# Designing a nanobody against a halobacterial transcription regulator

The target is a transcription regulator from Halobacteria, possibly a single domain of it.

Target sequence: MSTFEHKTDAEILETLLEHAPVHVTDLAMATDTHAITVDQTCSRLYQQGLIYPLGRGCYKVTDAGRRLVETECDL

Starting nanobody, numbered sequentially along the chain: QVQLVESGGGLVQAGGSLRLSCAASGNILSKGLMGWYRQTPGSQRELVATIFVDNGKFAGNTNYVDSVKGRFTISGDNAKNTVYLQMSSLKPEDTAVYYCNLLQYSRKSRSLYDYWGQGTQVTVSS

Predicted complex (target, then binder):
Amino acid sequence: MSTFEHKTDAEILETLLEHAPVHVTDLAMATDTHAITVDQTCSRLYQQGLIYPLGRGCYKVTDAGRRLVETECDL
Amino acid sequence: QVQLVESGGGLVQAGGSLRLSCAASGNILSKGLMGWYRQTPGSQRELVATIFVDNGKFAGNTNYVDSVKGRFTISGDNAKNTVYLQMSSLKPEDTAVYYCNLLQYSRKSRSLYDYWGQGTQVTVSS
């Protein structure tokens, strides 16, 4: 019963890692999340140093963001 | 479930040094990013320095905001689950409340868990 959590910061960060650069509207569609919530989430991830803006509503994942979510599956 | 306790803040003259400590307790996951943010009144919190937590231990991967590079050093003590911020060559513009932060990632729950300390004041007088 955790469906709301996978539409959170982690899901958006994971989606960006797989598909960046991605526009906020495409993120909203991909995560079934309201655009306002996506914008707020992206602002938070940017302040944490996990993503950076490329302009025109697009984002890309930093090395820190990649390392945080990518390495758990390195076997 | 994680508690963060900062210490080491205070008043110091420009050019001086301080060492901040942040002790973490509770459920520490295998993956995370731990570090320091600072905030002045009327502004958003600014990332200062971070260090990775990998396999439950502090890794050597660090990141700094440009304004503190060469002056601040972040490090960790795995035995104490404590991160340190060594601040040197302090300037009046470093005056802020410094907050410890831990961001933990769980792939199984597909969640980020965000924890904050209560903050410690650093004041640098001219």

All structures, and the effect of every change, are inferred from computer predictions rather than measured.

## The binder loops and the target helices

Trial 1. How does predicted binding shift, if at all, with A to P at position 59 and R to Q at position 110 of the starting design?

Result: It doesn't shift appreciably, so the starting design stays the reference. In CDR2, both A59 and P59 only graze target R67. In CDR3, neutral Q110 gives up the salt bridge that R110 makes with target E14. That charge pair may be dispensable, or new packing elsewhere may offset its loss.

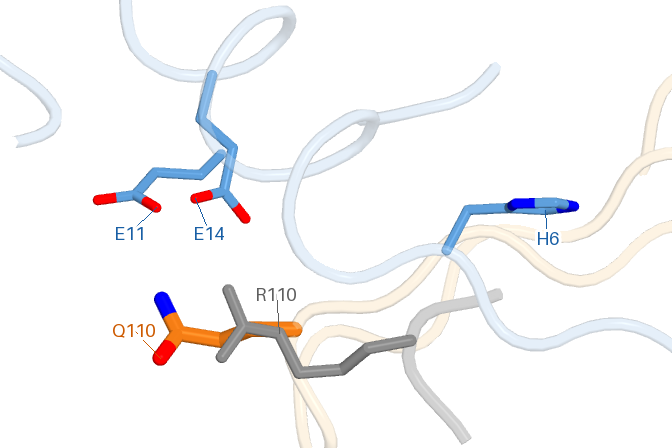
R to Q at position 110 near target H6, E11 and E14, with the old side chain gray, the new one orange and target residues blue. Each close-up shows one of several predicted models, with close polar atoms joined by dashes; the text follows the consensus of the predictions, so the two can differ.

Trial 2. Does a variant with K to R at position 31 and D to E at position 114 outperform the reference?

Result: Yes, it is predicted to bind better and becomes the reference. Binder K31 and D114 hardly reach the target. R31, in CDR1, hydrogen bonds to the backbone of target R67 and E70. The longer E114, in CDR3, hydrogen bonds to target H6 and Q48, while its backbone pairs with target F4. Binder W116 also pairs with target S2, suggesting that CDR3 now lies along the target's N-terminal strand. Either change could be responsible.

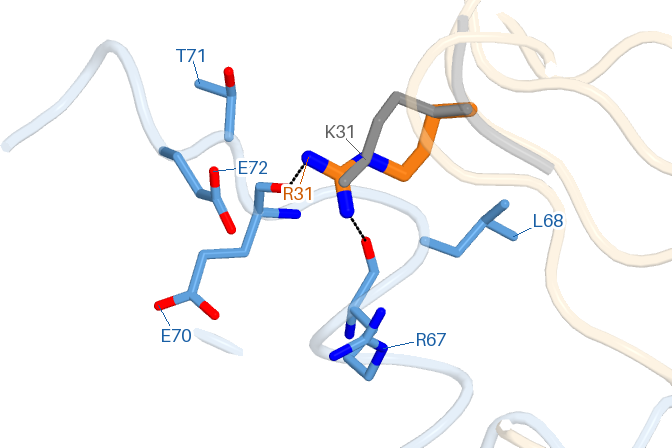
K to R at position 31 beside target R67, L68, E70, T71 and E72.

## CDR3 and its neighbors at the target's N-terminal strand and L68

Trial 3. If L to V at position 112, Y to L at position 113 and Y to W at position 115 were the only differences from the reference, would binding remain the same?

Result: Yes, predicted binding is about the same, and the changes are dropped. V112 keeps the backbone bond to target H6 and the packing on D9 and A10, but falls short of L68. L113 rests on target E5 without tyrosine's hydrogen bond, and W115 covers target T3 as Y115 does. Backbone pairing may explain this tolerance, since it depends little on side chains.

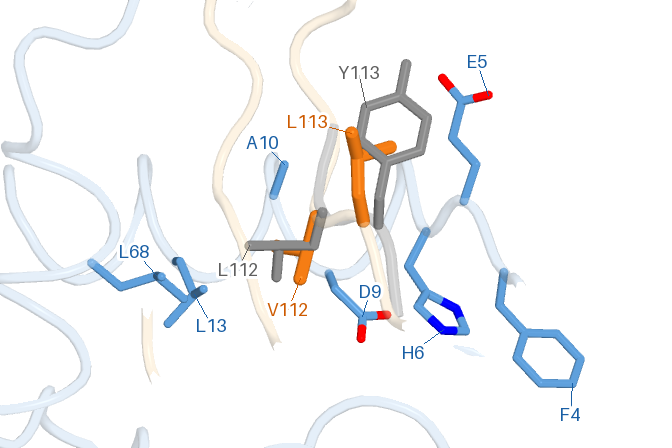
L to V at position 112 and Y to L at position 113, with target E5, H6, D9, A10 and L68.

Trial 4. Is binding enhanced by Y to I at position 105 and L to I at position 112?

Result: No, it is essentially unaltered in the prediction, and the reference stays. I105 loses tyrosine's contacts with target E14 and L68 but packs against A10 and V69. I112 also lets go of target L68. A new backbone bond between binder R110 and target A10 may help compensate.

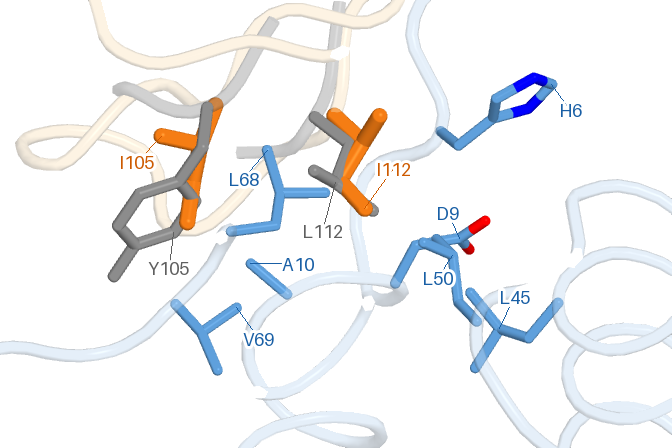
Y to I at position 105 and L to I at position 112, with target H6, D9, A10, L68 and V69.

Trial 5. Which way, if any, does binding move with F to I at position 52, L to M at position 103 and Y to W at position 105?

Result: Predicted binding moves sharply downward, and the variant is set aside. In the reference, all three binder residues touch target L68. Reshaping them together may spoil that hydrophobic fit, but the variant cannot be placed reliably, so no single change can be blamed.

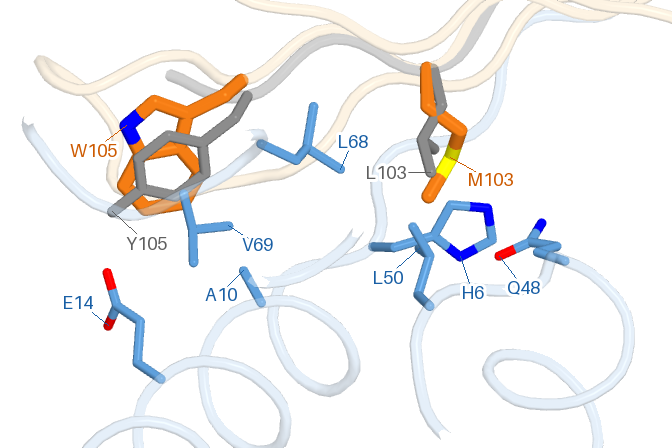
L to M at position 103 and Y to W at position 105, with target E14, Q48, L50, L68 and V69.

Trial 6. Does Y to F at position 113 outperform the reference?

Result: No, the two are predicted to perform alike, so Y113 stays. Phenylalanine still lies against target E5 but lacks the hydroxyl that hydrogen bonds to it. This isolated change suggests that the bond adds little.

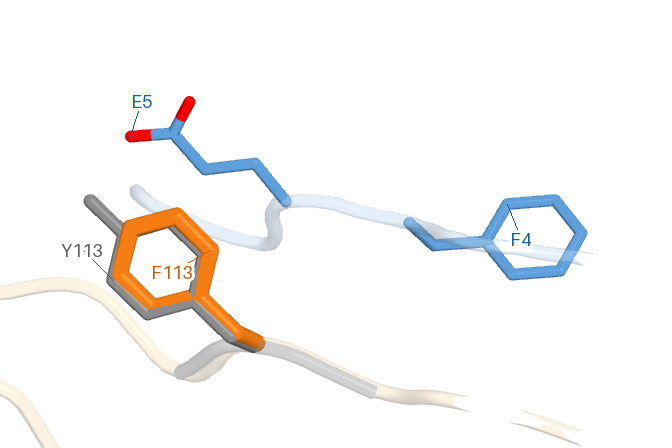
Y to F at position 113 beside target F4 and E5.

Trial 7. With L to E at position 103, S to G at position 111 and L to Y at position 112, would binding remain the same?

Result: No, it is predicted to fall steeply, and nothing is kept. The model finds no dependable binding arrangement. Plausibly, E103 puts a charge against hydrophobic target L68, G111 loosens the loop beside target E5, or Y112 crowds the space by target D9 and A10.

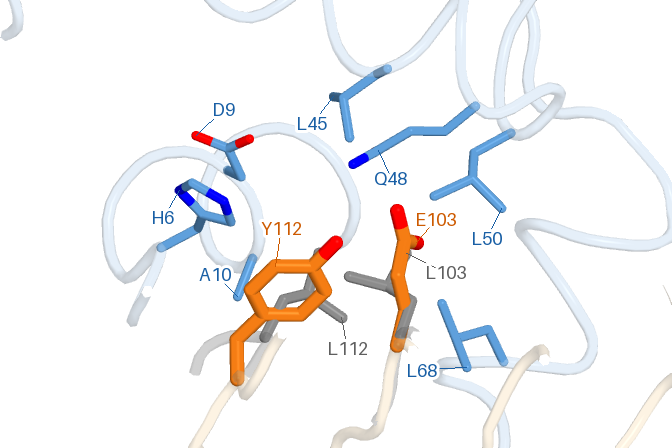
L to E at position 103 and L to Y at position 112, laid onto the reference pose near target H6, D9, A10 and L68.

Trial 8. Is binding enhanced by Y to V at position 105 and S to T at position 111?

Result: No, predicted binding is diminished, and the reference stands. V105 retains target L68 but loses E14 and V69. T111 trades serine's hydrogen bond to target E5 for packing on K7. Since isoleucine is tolerated at 105 without touching target E14, the smaller valine may simply fill too little space, though T111 could also contribute.

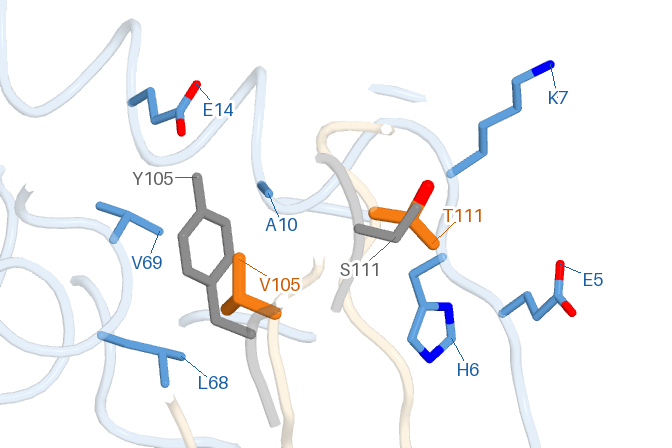
Y to V at position 105 and S to T at position 111, with target E5, K7, E14, L68 and V69.

Trial 9. How does binding shift, if at all, with S to A at position 111?

Result: No real shift is predicted, and S111 stays. Alanine gives up the hydrogen bond to target E5 and leans on K7 instead. Losing that bond is therefore unlikely to explain the previous trial by itself.

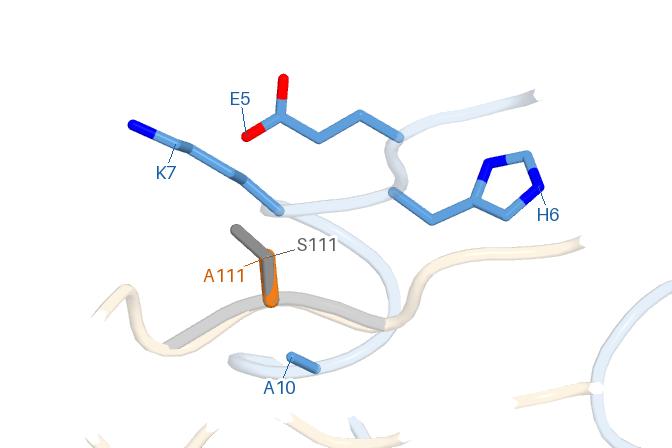
S to A at position 111 among target E5, H6, K7 and A10.

Trial 10. Does L to F at position 103 outperform the reference?

Result: No, it is predicted to underperform badly and is discarded. L103 sits against target L68, whereas the F103 variant has no trustworthy placement on the target. Both side chains are hydrophobic, so the likely problem is the ring's size or rigid shape.

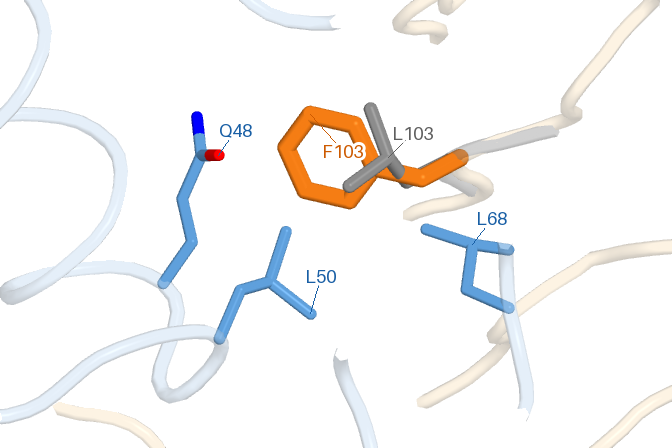
L to F at position 103 near target Q48, L50 and L68.

Trial 11. If L to M at position 112 were the only difference, would binding remain the same?

Result: No, it is predicted to increase, and this variant becomes the reference. M112 keeps leucine's backbone bond to target H6 and its packing on D9, A10 and L68, and also reaches L13. A long, flexible, unbranched side chain seems to suit this space between the target's helices.

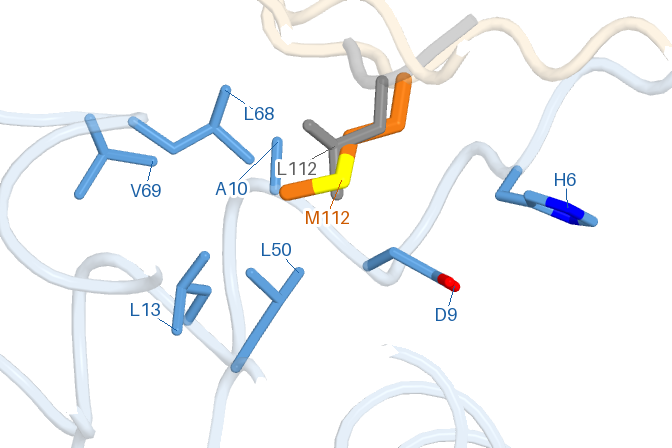
L to M at position 112 among target H6, D9, A10, L13 and L68.

## CDR2 and the target helix bearing R67

Trial 12. Is binding enhanced by F to E at position 52 and M to V at position 112?

Result: No, predicted binding is essentially unaltered, and neither change is adopted here. Where F52 packs against target R67 and L68, E52 forms a salt bridge with R67 and touches A64. V112 loses target L13 and L68. A gain at one position may be cancelling a loss at the other.

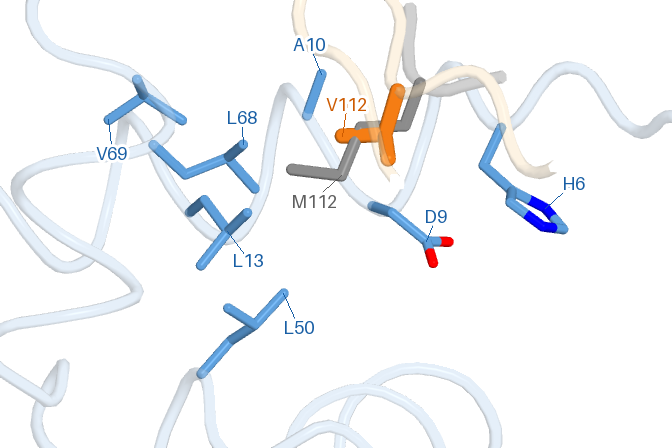
M to V at position 112 among target H6, D9, A10, L13 and L68.

Trial 13. How does binding shift, if at all, with F to E at position 52, V to I at position 53 and D to L at position 54?

Result: It shifts upward in the prediction, and all three changes enter the reference. E52 again pairs with target R67. L54 packs along that arginine and removes the negative charge that D54 holds near target E72. Neither V53 nor I53 touches the target steadily. Better charge matching is a plausible cause, though no change is isolated. M112 loses target L13 here, so that contact appears nonessential.

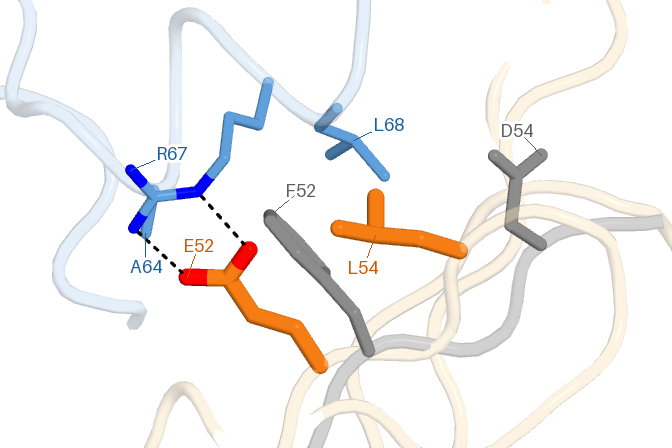
F to E at position 52 and D to L at position 54, with target A64, R67 and L68.

Trial 14. Does a variant with E to N at position 52 and R to E at position 107 outperform the reference?

Result: No, it is predicted to underperform and is not kept. N52 hydrogen bonds to the backbone of target A64 but cannot form a salt bridge with R67. In CDR3, E107 loses arginine's hydrogen bonds to the backbone of target V69 and E70, and brings a negative charge toward an acidic stretch. Either could account for the decline.

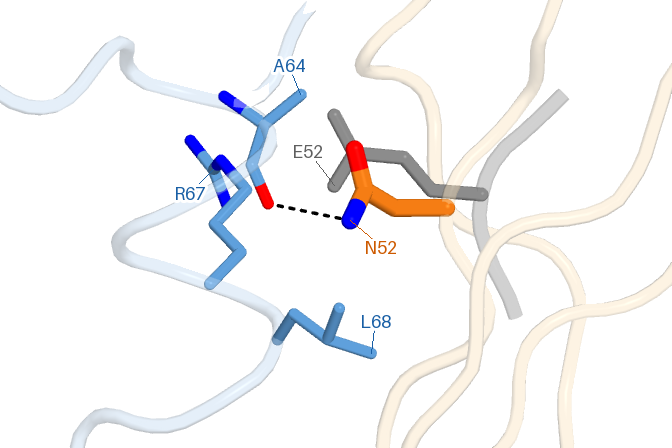
E to N at position 52 beside target A64, R67 and L68.

## The contacts around target E14 and the C-terminal loop

Trial 15. With Y to W at position 105 and E to S at position 114, would binding remain the same?

Result: No, a large decrease is predicted, and the reference holds. W105 covers the same target residues as tyrosine but loses the hydrogen bond to E14. S114 keeps the backbone pairing with target F4 but is too short for H6 and Q48. That fits a role for glutamate's reach, although tryptophan's bulk may also matter.

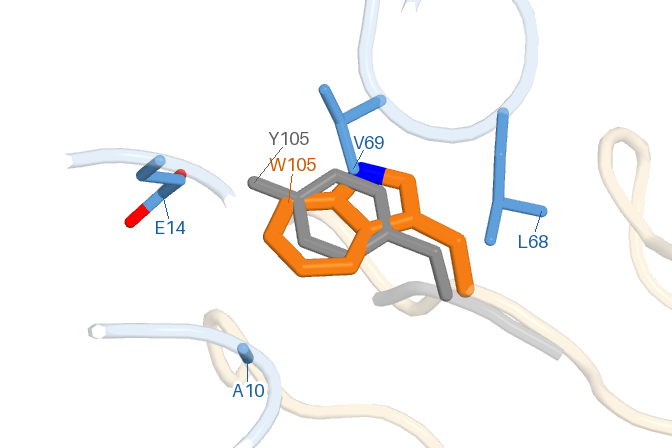
Y to W at position 105 among target A10, E14, L68 and V69.

Trial 16. Is binding enhanced by Y to M at position 105, S to D at position 111 and M to K at position 112?

Result: No, predicted binding is greatly diminished, and the changes are dropped. With no credible model of the complex, the causes are uncertain. D111 may repel target E5, K112 may bury a charge near target L68, and M105 removes the ring lying across target A10 and V69.

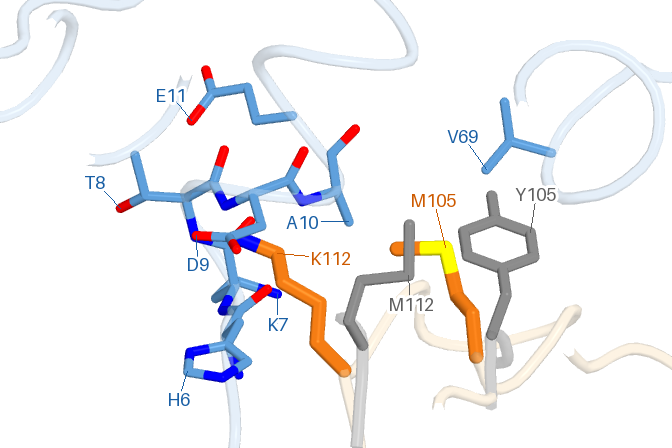
Y to M at position 105 and M to K at position 112, laid onto the reference pose near target H6, D9, A10 and V69.

Trial 17. Which way, if any, does binding move with R to Y at position 31, R to K at position 107 and Y to W at position 115?

Result: Predicted binding moves far downward, so the reference stays. Y31 makes new contacts, including a hydrogen bond to the backbone of target A64, but releases E70. K107 keeps its charge yet loses the backbone bonds to target V69 and E70. W115 still rests on target T3. The likeliest cost is losing arginine's guanidinium groups, which are well suited to binding backbone carbonyls.

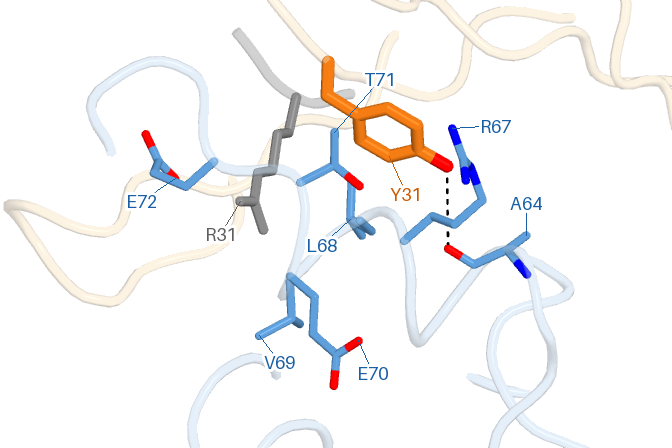
R to Y at position 31 near target A64, R67, L68, E70 and T71.

Trial 18. Does a variant with L to Y at position 54, L to V at position 103 and R to I at position 110 outperform the reference?

Result: No, it is predicted to underperform and is set aside. Y54 leaves target R67 to hydrogen bond with E72. V103, like L103 in this reference, has little target contact. I110 loses the salt bridge to target E14, but so does Q110 in trial 1 without evident cost, so the contacts do not single out a cause.

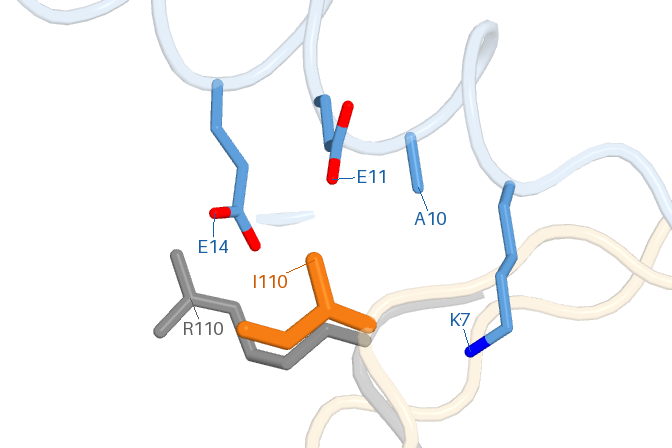
R to I at position 110 near target K7, A10, E11 and E14.

## What this target wants from a binder

The best design comes from trial 13 and carries R31, E52, I53, L54, M112 and E114. It is predicted to bind far better than the starting design, with moderate confidence in the modelled interface.

Final sequence: QVQLVESGGGLVQAGGSLRLSCAASGNILSRGLMGWYRQTPGSQRELVATIEILNGKFAGNTNYVDSVKGRFTISGDNAKNTVYLQMSSLKPEDTAVYYCNLLQYSRKSRSMYEYWGQGTQVTVSS

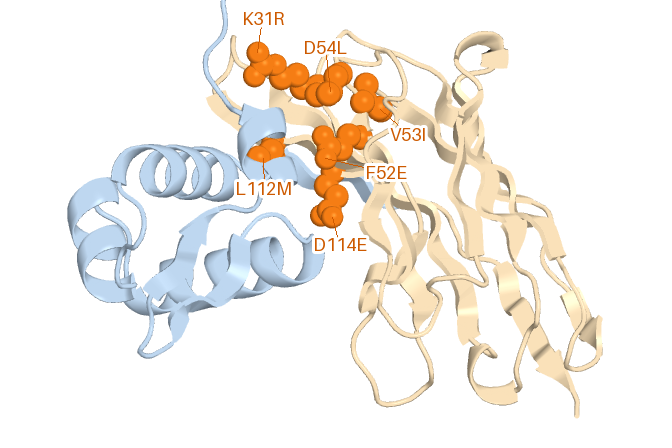
The final complex, with the target pale blue, the binder pale orange and the side chains that differ from the start as orange spheres.

The predictions favor a binder whose residues 112, 114 and 116 pair backbone to backbone with the target's N-terminal strand, with glutamate at 114 to reach target H6 and Q48. Binder positions 111, 113 and 115 tolerate some modest substitutions. Against the target's helices, they favor flexible methionine at 112, leucine at 103 and tyrosine at 105, where isoleucine is also tolerated.

At the target's C-terminal end, they favor arginines at 31 and 107 to bind exposed backbone, glutamate at 52 opposite target R67, and leucine rather than an acid at 54. These preferences come from combined changes, so each is less certain than that for M112.

The clearest thing to avoid is phenylalanine at 103. Tryptophan at 105, charges at 103, 111 or 112, a short side chain at 114 and replacement of R31 or R107 all appear in variants with weaker predicted binding, though always alongside other changes.